# Recognizing a glycine-rich loop on Helcococcus acylphosphatase

A glycine-rich loop gives a binder few side chains to grip, and its backbone polar groups need new partners once water is excluded. At this site on acylphosphatase from Helcococcus, such a loop lay among aromatic and charged residues, so one small protein had to accommodate several kinds of chemistry at once. All structures and binding outcomes here were computed predictions, and none came from an assay.

Target sequence: MSFWDLFKNKKAEEIPVFADSPLKAYECIFEGRVQGVGFRYTVFDYANKLNLQGWVKNLDNGNVEAVIQGPDEKVDHLIKMMDQYSFAKIEKLNKKEIAINEEFEGFEIR

Starting minibinder, 79 residues: NLAENYTPREREDPREYLEILREMREGVRALAAEGKKRELYEAVDRAAEAIIALLESGEAKAAELYPAIDHLFGVLMRQ

In silico complex, binder last:
């Protein structure tokens, strides 16, 4: 399995058919080996493929913070995909539901 | 309270990052050999080599190099 297969995860590019689910928003704090491994760019790519809104950024403490907004089942799928991303190692995830931000239009890296 | 769950990460095992960077080098070398975007992939290879050298020498901690490593991933993601 080449680096490109691991990085792009071509088999995960197929998006499952999701049932309609409630719109939710979450603040997620990812702890572990999550910086210096392309984590933010991979979250951005998956979020766009799932049509999710929000943003992701590196924190000075080495953690990654994300706000992820969209149908609840799609948010859960994004997090599952990031748990399977082979270059990162999520040791702890704090996920907290937050208020919907109606001003989000897409997903961005900050 | 997310602040209470926060712990600064001061120590990363450089061997894990060396492994990732070596895998990146193998990948871009294979792509360069196919002839696709050769100059780009060769530049990524040389950048990864430089980062590996800094990690192996101990001149830099992995945390100091995260922006550079993430930049390489960002370049590759856009391909």

The binder presented helices 1 and 3 to the target's Q35–G38 loop and the nearby F3 and F87. Each round made one or two swaps in the parent, the best design up to that point, and compared the variant with it.

## Round 1: R9→H and M24→S

The predicted effect of R9→H with M24→S was to reduce binding sharply, and no reliable complex emerged. In helix 1, R9 had lain against target G32 and formed a salt bridge with target E91, while M24 had touched target F3. Histidine is shorter than arginine and mostly neutral, and serine offers little nonpolar surface, so either could have been responsible.

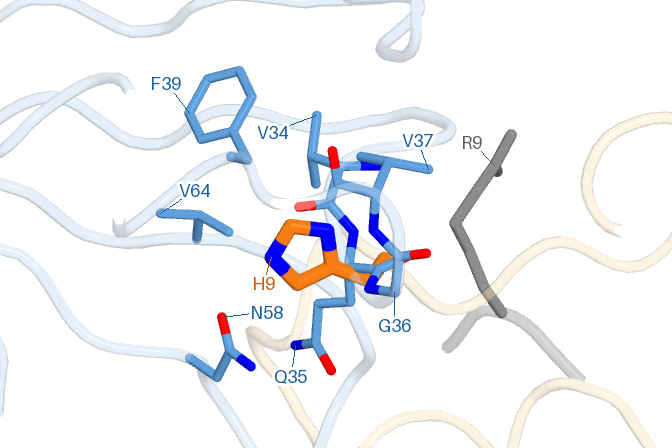
R9→H overlaid on the parent's pose near target V34–V37 and N58, with the old side chain gray, the new one orange and target residues blue. Dashes in these pictures mark polar contacts in a single prediction; only those that persist from model to model count as bonds in the text.

## Round 2: F73→D and M77→Q

In this binder, F73→D with M77→Q greatly reduced predicted binding and left the pose uncertain. From helix 3, F73 had nestled among target F3, V37, G38 and F87, and M77 had met target Y41 and D45. Burying a carboxylate in that greasy pocket would probably be costly, although the glutamine's share was not separated.

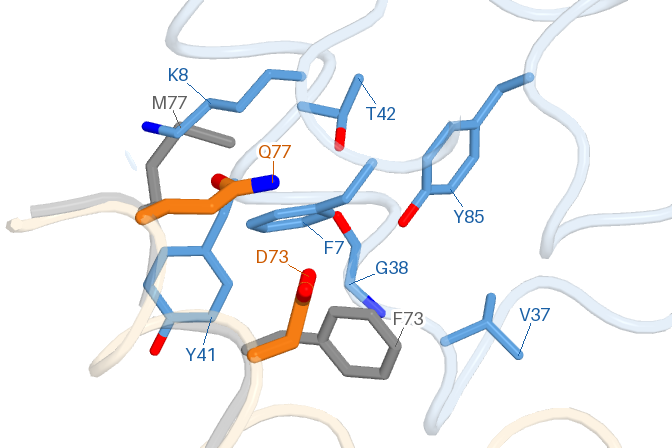
F73→D and M77→Q overlaid on the parent's pose, with target V37, G38, Y41 and T42.

## Round 3: D70→M

The D70→M variant's predicted affinity sank far below the parent's, with no credible docking. D70, in helix 3, had hydrogen-bonded to the backbone of target G36, V37 and G38. A carboxylate suits a run of backbone NH groups, and methionine presumably left them unsatisfied.

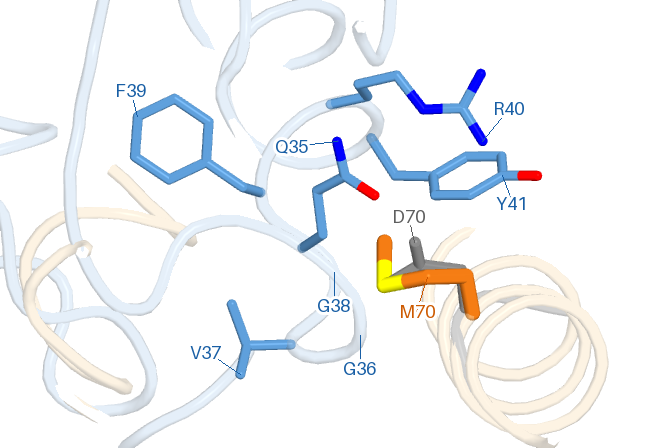
D70→M overlaid on the parent's pose beside target Q35–Y41.

## Round 4: Y41→N

Given Y41→N, the binder was expected to bind much worse, and its placement became uncertain. The binder's Y41 sat in helix 2 and had made no lasting target contact, so interface contacts did not explain the loss. The ring may have supported the binder's own fold.

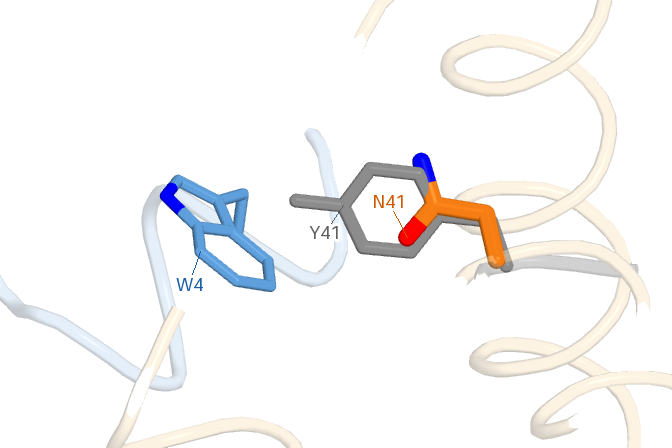
The binder's Y41→N overlaid on the parent's pose, with target W4.

## Round 5: R9→Y and L31→F

With the parent as the baseline, R9→Y and L31→F lowered predicted affinity. Y9 gave up arginine's contacts with target G32 and E91. Farther along helix 1, L31 had only grazed target W4, whereas F31 lay against target W4, F7 and K8. Binder M24 and M77 also gained contacts with target W4 and L6, respectively. The added packing may not have repaid the lost salt bridge.

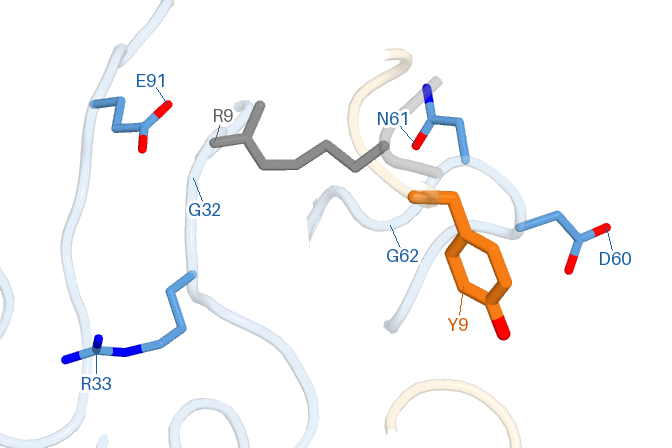
R9→Y near target G32, R33 and E91.

## Round 6: E12→Q and L31→R

The pairing of E12→Q and L31→R tended to worsen modelled binding and gave no dependable pose. Both helix 1 residues had been peripheral, E12 brushing target G32 and R33, and L31 brushing target W4. Removing an acid near an arginine or placing a charge beside an aromatic patch might each have hurt.

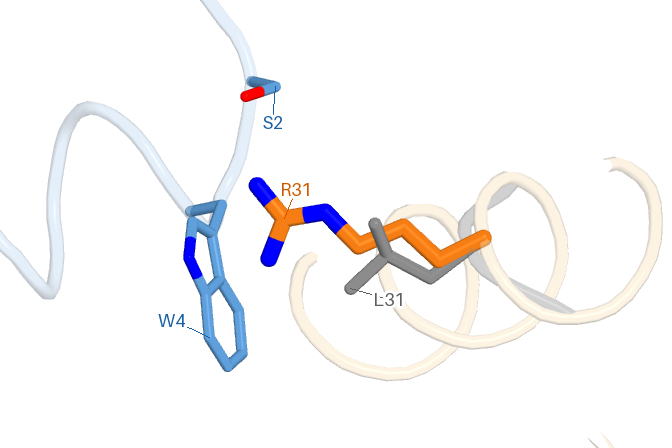
L31→R overlaid on the parent's pose, with target S2 and W4.

## Round 7: H71→D

What H71→D did to predicted binding was improve it, and this variant became the parent. H71, in helix 3, had lacked a persistent target contact, and D71 only skimmed target Y41. Its neighbor D70, however, gained a salt bridge with target R40. The benefit was plausibly indirect, with the extra negative charge favoring that arginine's approach.

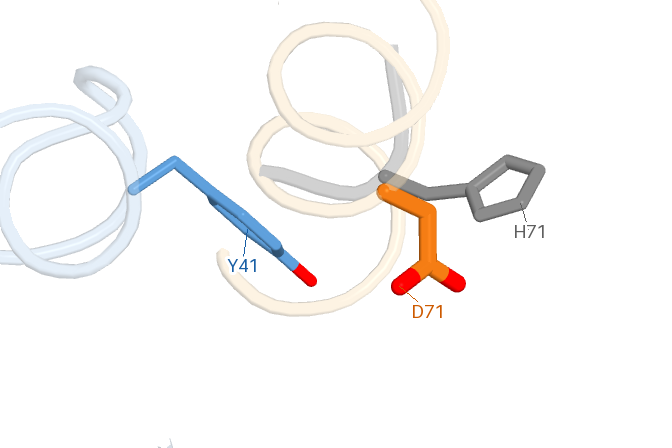
H71→D beside target Y41.

## Round 8: F73→Y

In the new parent, F73→Y cut predicted binding severely, and no trustworthy complex formed. Tyrosine added only a hydroxyl to the ring enclosed by target F3, V37, G38 and F87. The pocket apparently lacked room or a partner for a polar group, a reading consistent with the earlier aspartate.

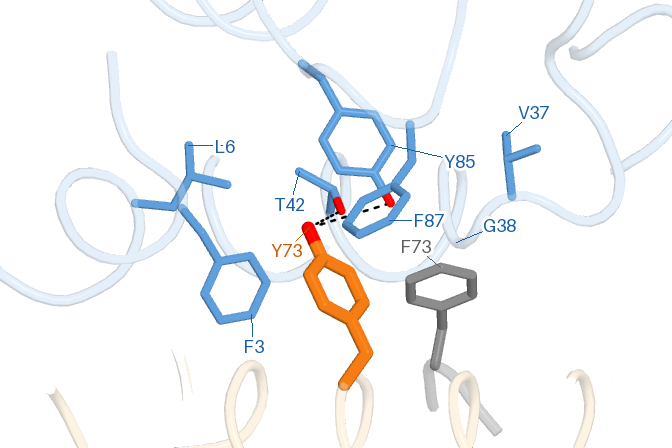
F73→Y among target F3, V37, G38 and F87.

## Round 9: Y66→H

The Y66→H variant's computed affinity fell well below the parent's, and its pose was unresolved. Y66, in helix 3, had covered target Q35 and G36. Glycine exposes a flat stretch of backbone, which the smaller, more polar histidine probably covered less well.

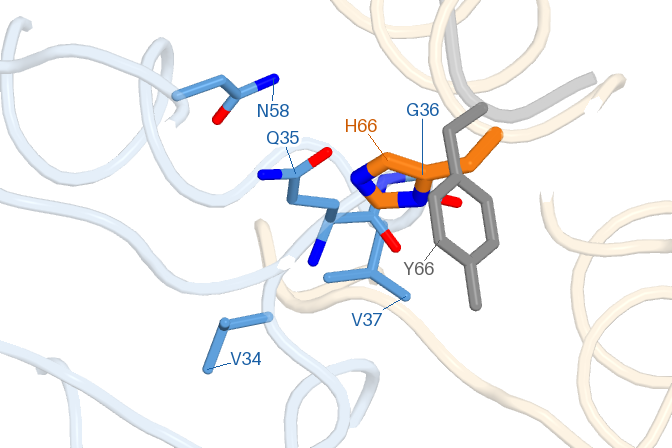
Y66→H overlaid on the parent's pose near target Q35 and G36.

## Round 10: E4→S and G27→F

With E4→S and G27→F, the binder was predicted to bind far worse. Position 4, in a loop, stayed clear of the target before and after. G27, in helix 1, had hardly reached target W4; F27 rested against it, but the binder shifted on the target. That movement may have outweighed the new contact, and neither swap could be singled out.

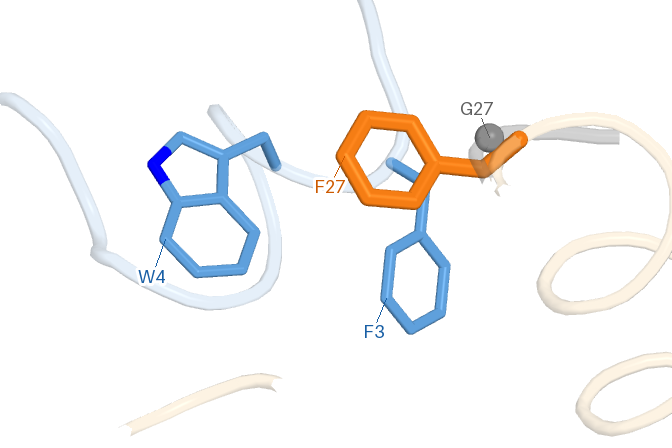
G27→F with target F3 and W4.

## Round 11: R9→A and Y66→R

Relative to the parent, R9→A with Y66→R lowered predicted affinity steeply. A9 lost the hydrogen bond that R9 made in this parent to the backbone of target G32. R66 still touched target Q35 and G36, but the D70 bridge to target R40 disappeared, and target V37 contacted binder I20 in place of Y17. Both swaps may have loosened the fit around the loop.

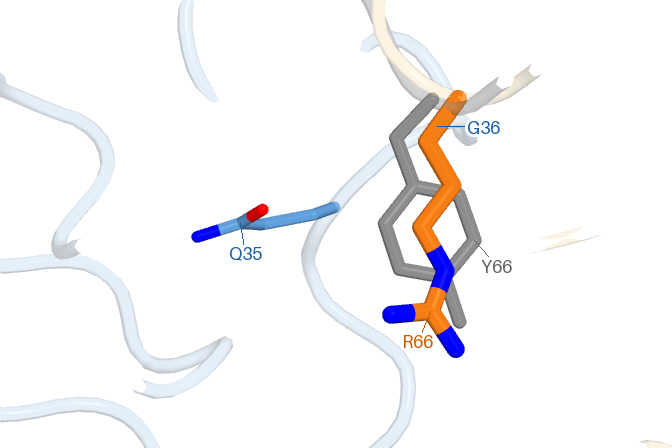
Y66→R against target Q35 and G36.

## Round 12: E16→F

E16→F worsened modelled binding considerably. In helix 1, a salt bridge to target R33 gave way to simple packing on that residue, and the pose moved. Binder D71 gained a hydrogen bond to target Y41, but Y17 lost target R33 and D70 lost its bridge to target R40. The charge pair had probably helped hold the helix in register.

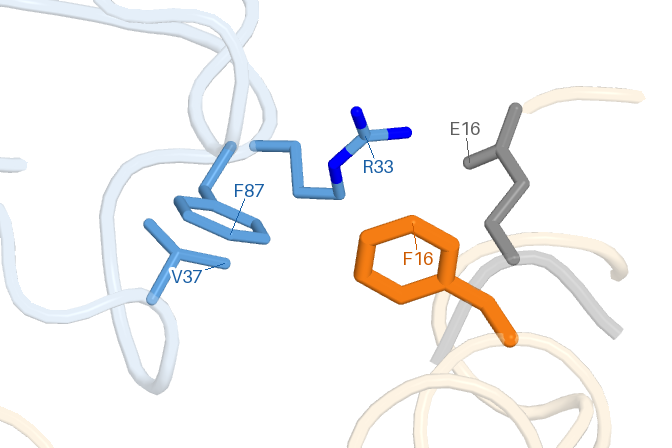
E16→F with target R33, V37 and F87.

## Round 13: G27→V

The computed effect of G27→V was a large reduction in binding. Where glycine had just brushed target W4, valine met target F3, L6 and F7, and neighboring binder residues added packing. Yet the binder moved, and D70 lost its packing on target G36 and its hydrogen bonds to target V37 and G38. The new nonpolar contacts seemed to come at the expense of that polar anchor.

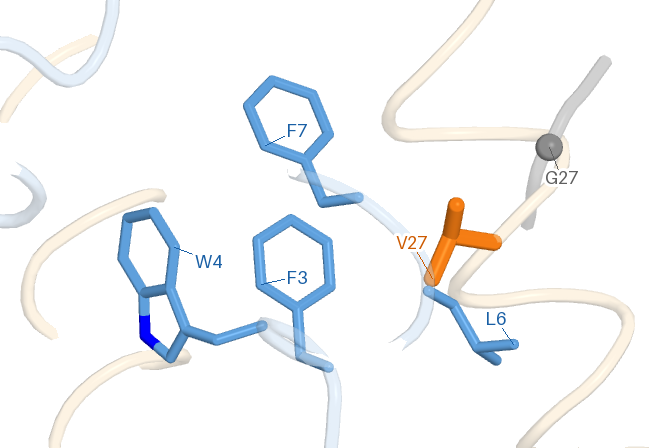
G27→V among target F3, W4, L6 and F7.

## Round 14: G27→F and E34→G

In this binder, G27→F with E34→G left predicted binding about the same, and the parent was retained. F27 reached target F3, W4 and F7, while binder I20 and E23 gained target F3, and F73 gained target L6. Position 34 had no regular target contact in either form. Glycine there may have destabilized helix 1 enough to offset the packing.

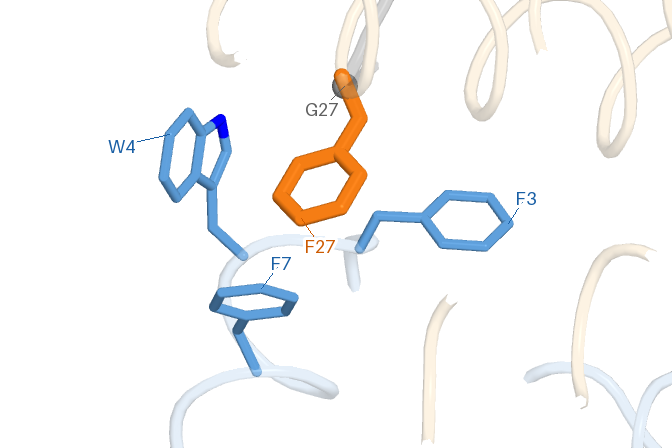
G27→F with target F3, W4 and F7.

## Round 15: D70→P

The D70→P variant's predicted affinity dropped far beneath the parent's, without a well-defined complex. Proline could reproduce neither the hydrogen bonds to the target's G36–G38 backbone nor the bridge to target R40, and it may also have distorted helix 3. As with methionine, the missing carboxylate was the likely problem.

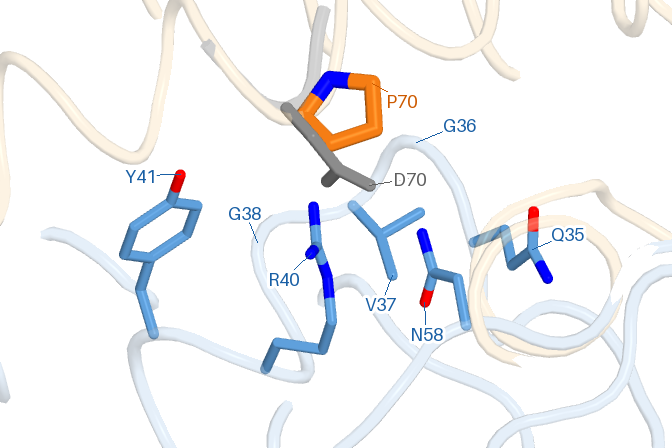
D70→P overlaid on the parent's pose near target G36–G38 and R40.

## Round 16: E23→P and I69→L

Given E23→P and I69→L, the binder was expected to bind much more weakly. E23 had touched target W4 and F87, whereas P23 met target F7; L69, in helix 3, kept isoleucine's contact with target G36. The pose changed, adding packing on target F3, W4 and L6, but Y66 and D70 came off target G36 and D70 lost its bond to target V37. Proline may have bent helix 1, though it was not tested alone.

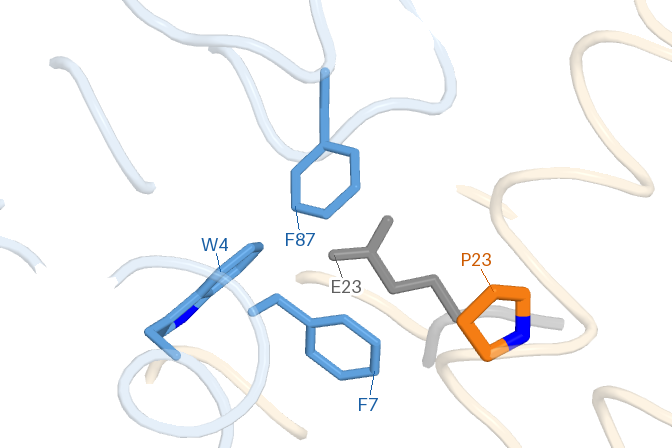
E23→P with target W4, F7 and F87.

## Round 17: L31→N

Against the parent, L31→N lowered predicted affinity greatly and yielded no convincing pose. In this parent, L31 had leaned on target F7. Asparagine is polar and a poor helix former, so it probably suited neither that aromatic surface nor helix 1.

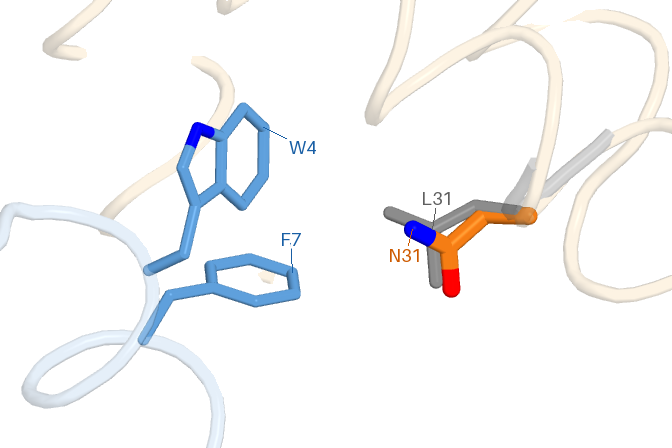
L31→N overlaid on the parent's pose near target W4 and F7.

## Round 18: Y66→Q

Y66→Q worsened computed binding by a wide margin. Glutamine still touched target Q35 and G36, so the contacts alone gave no explanation. Taken with the histidine and arginine variants, the result suggested that the loop favored tyrosine's broad ring.

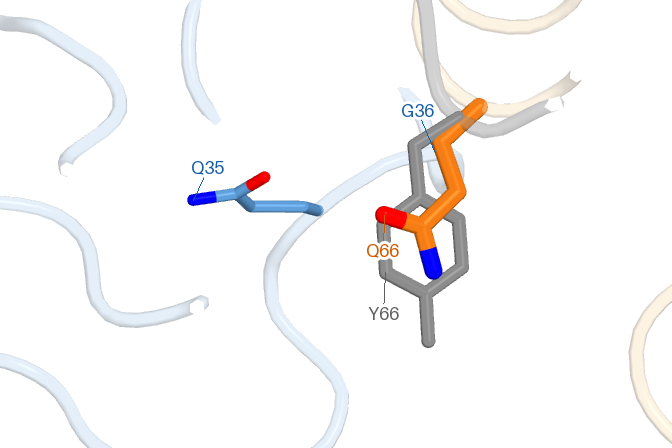
Y66→Q against target Q35 and G36.

## Round 19: P14→Q and G27→F

The predicted effect of P14→Q with G27→F was to improve binding, and both swaps were kept. F27 turned a glancing contact with target W4 into packing on target F3, W4 and F7. Binder I20 and E23 gained target F3, and E16 gained a salt bridge with target K89, while M77 lost target D45.

Position 14 stayed off the target, but replacing proline may have let helix 1 settle differently. Because G27→F had accompanied a loss, a tie and a gain, its value seemed to depend on its partner, and neither swap earned the credit alone.

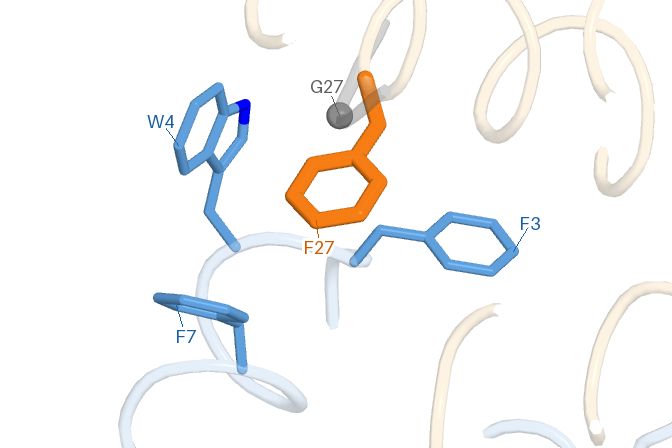
G27→F beside target F3, W4 and F7.

## The resulting design

The best design overall carried P14→Q, G27→F and H71→D. It was predicted to bind far better than the starting binder, with a confidently modelled interface.

Final sequence: NLAENYTPREREDQREYLEILREMREFVRALAAEGKKRELYEAVDRAAEAIIALLESGEAKAAELYPAIDDLFGVLMRQ

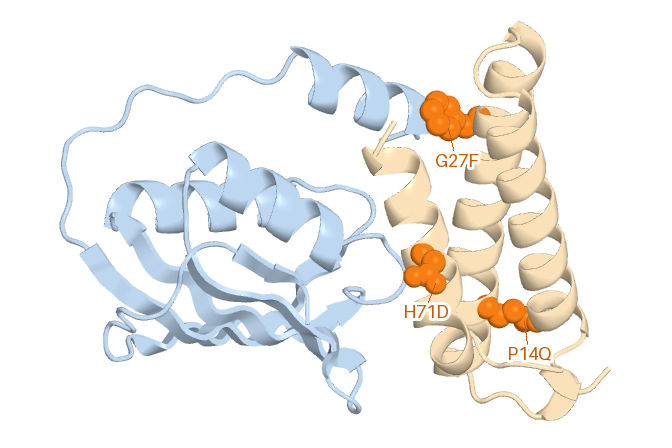
The final complex, with the target pale blue, the binder pale orange and the side chains changed from the start as orange spheres.

## What this target wants from a binder

The predictions favored a carboxylate at binder position 70, bonded to the target's G36–G38 backbone and, in the final model, to target R40 and N58, with a second acid beside it at 71. They favored tyrosine at 66 over target Q35 and G36, and phenylalanine at 73 in the pocket lined by target F3, V37 and F87. Binder Y17, never varied, also held the loop.

Along helix 1, they favored an acid at 16 for target R33 and K89, and nonpolar side chains at 20, 24 and 31 facing the target's aromatic residues. Phenylalanine at 27 extended that surface, but came with a predicted gain only alongside Q14. Every variant lacking the binder's R9 fared worse, though each carried a second swap.

The predictions disfavored polar replacements at 31 and 73, removal of the acids at 16 and 70, and loss of the binder's Y41, even though it lay off the interface. They also argued against proline at 23 or 70, and against extra packing that pulled the binder off the glycine-rich loop.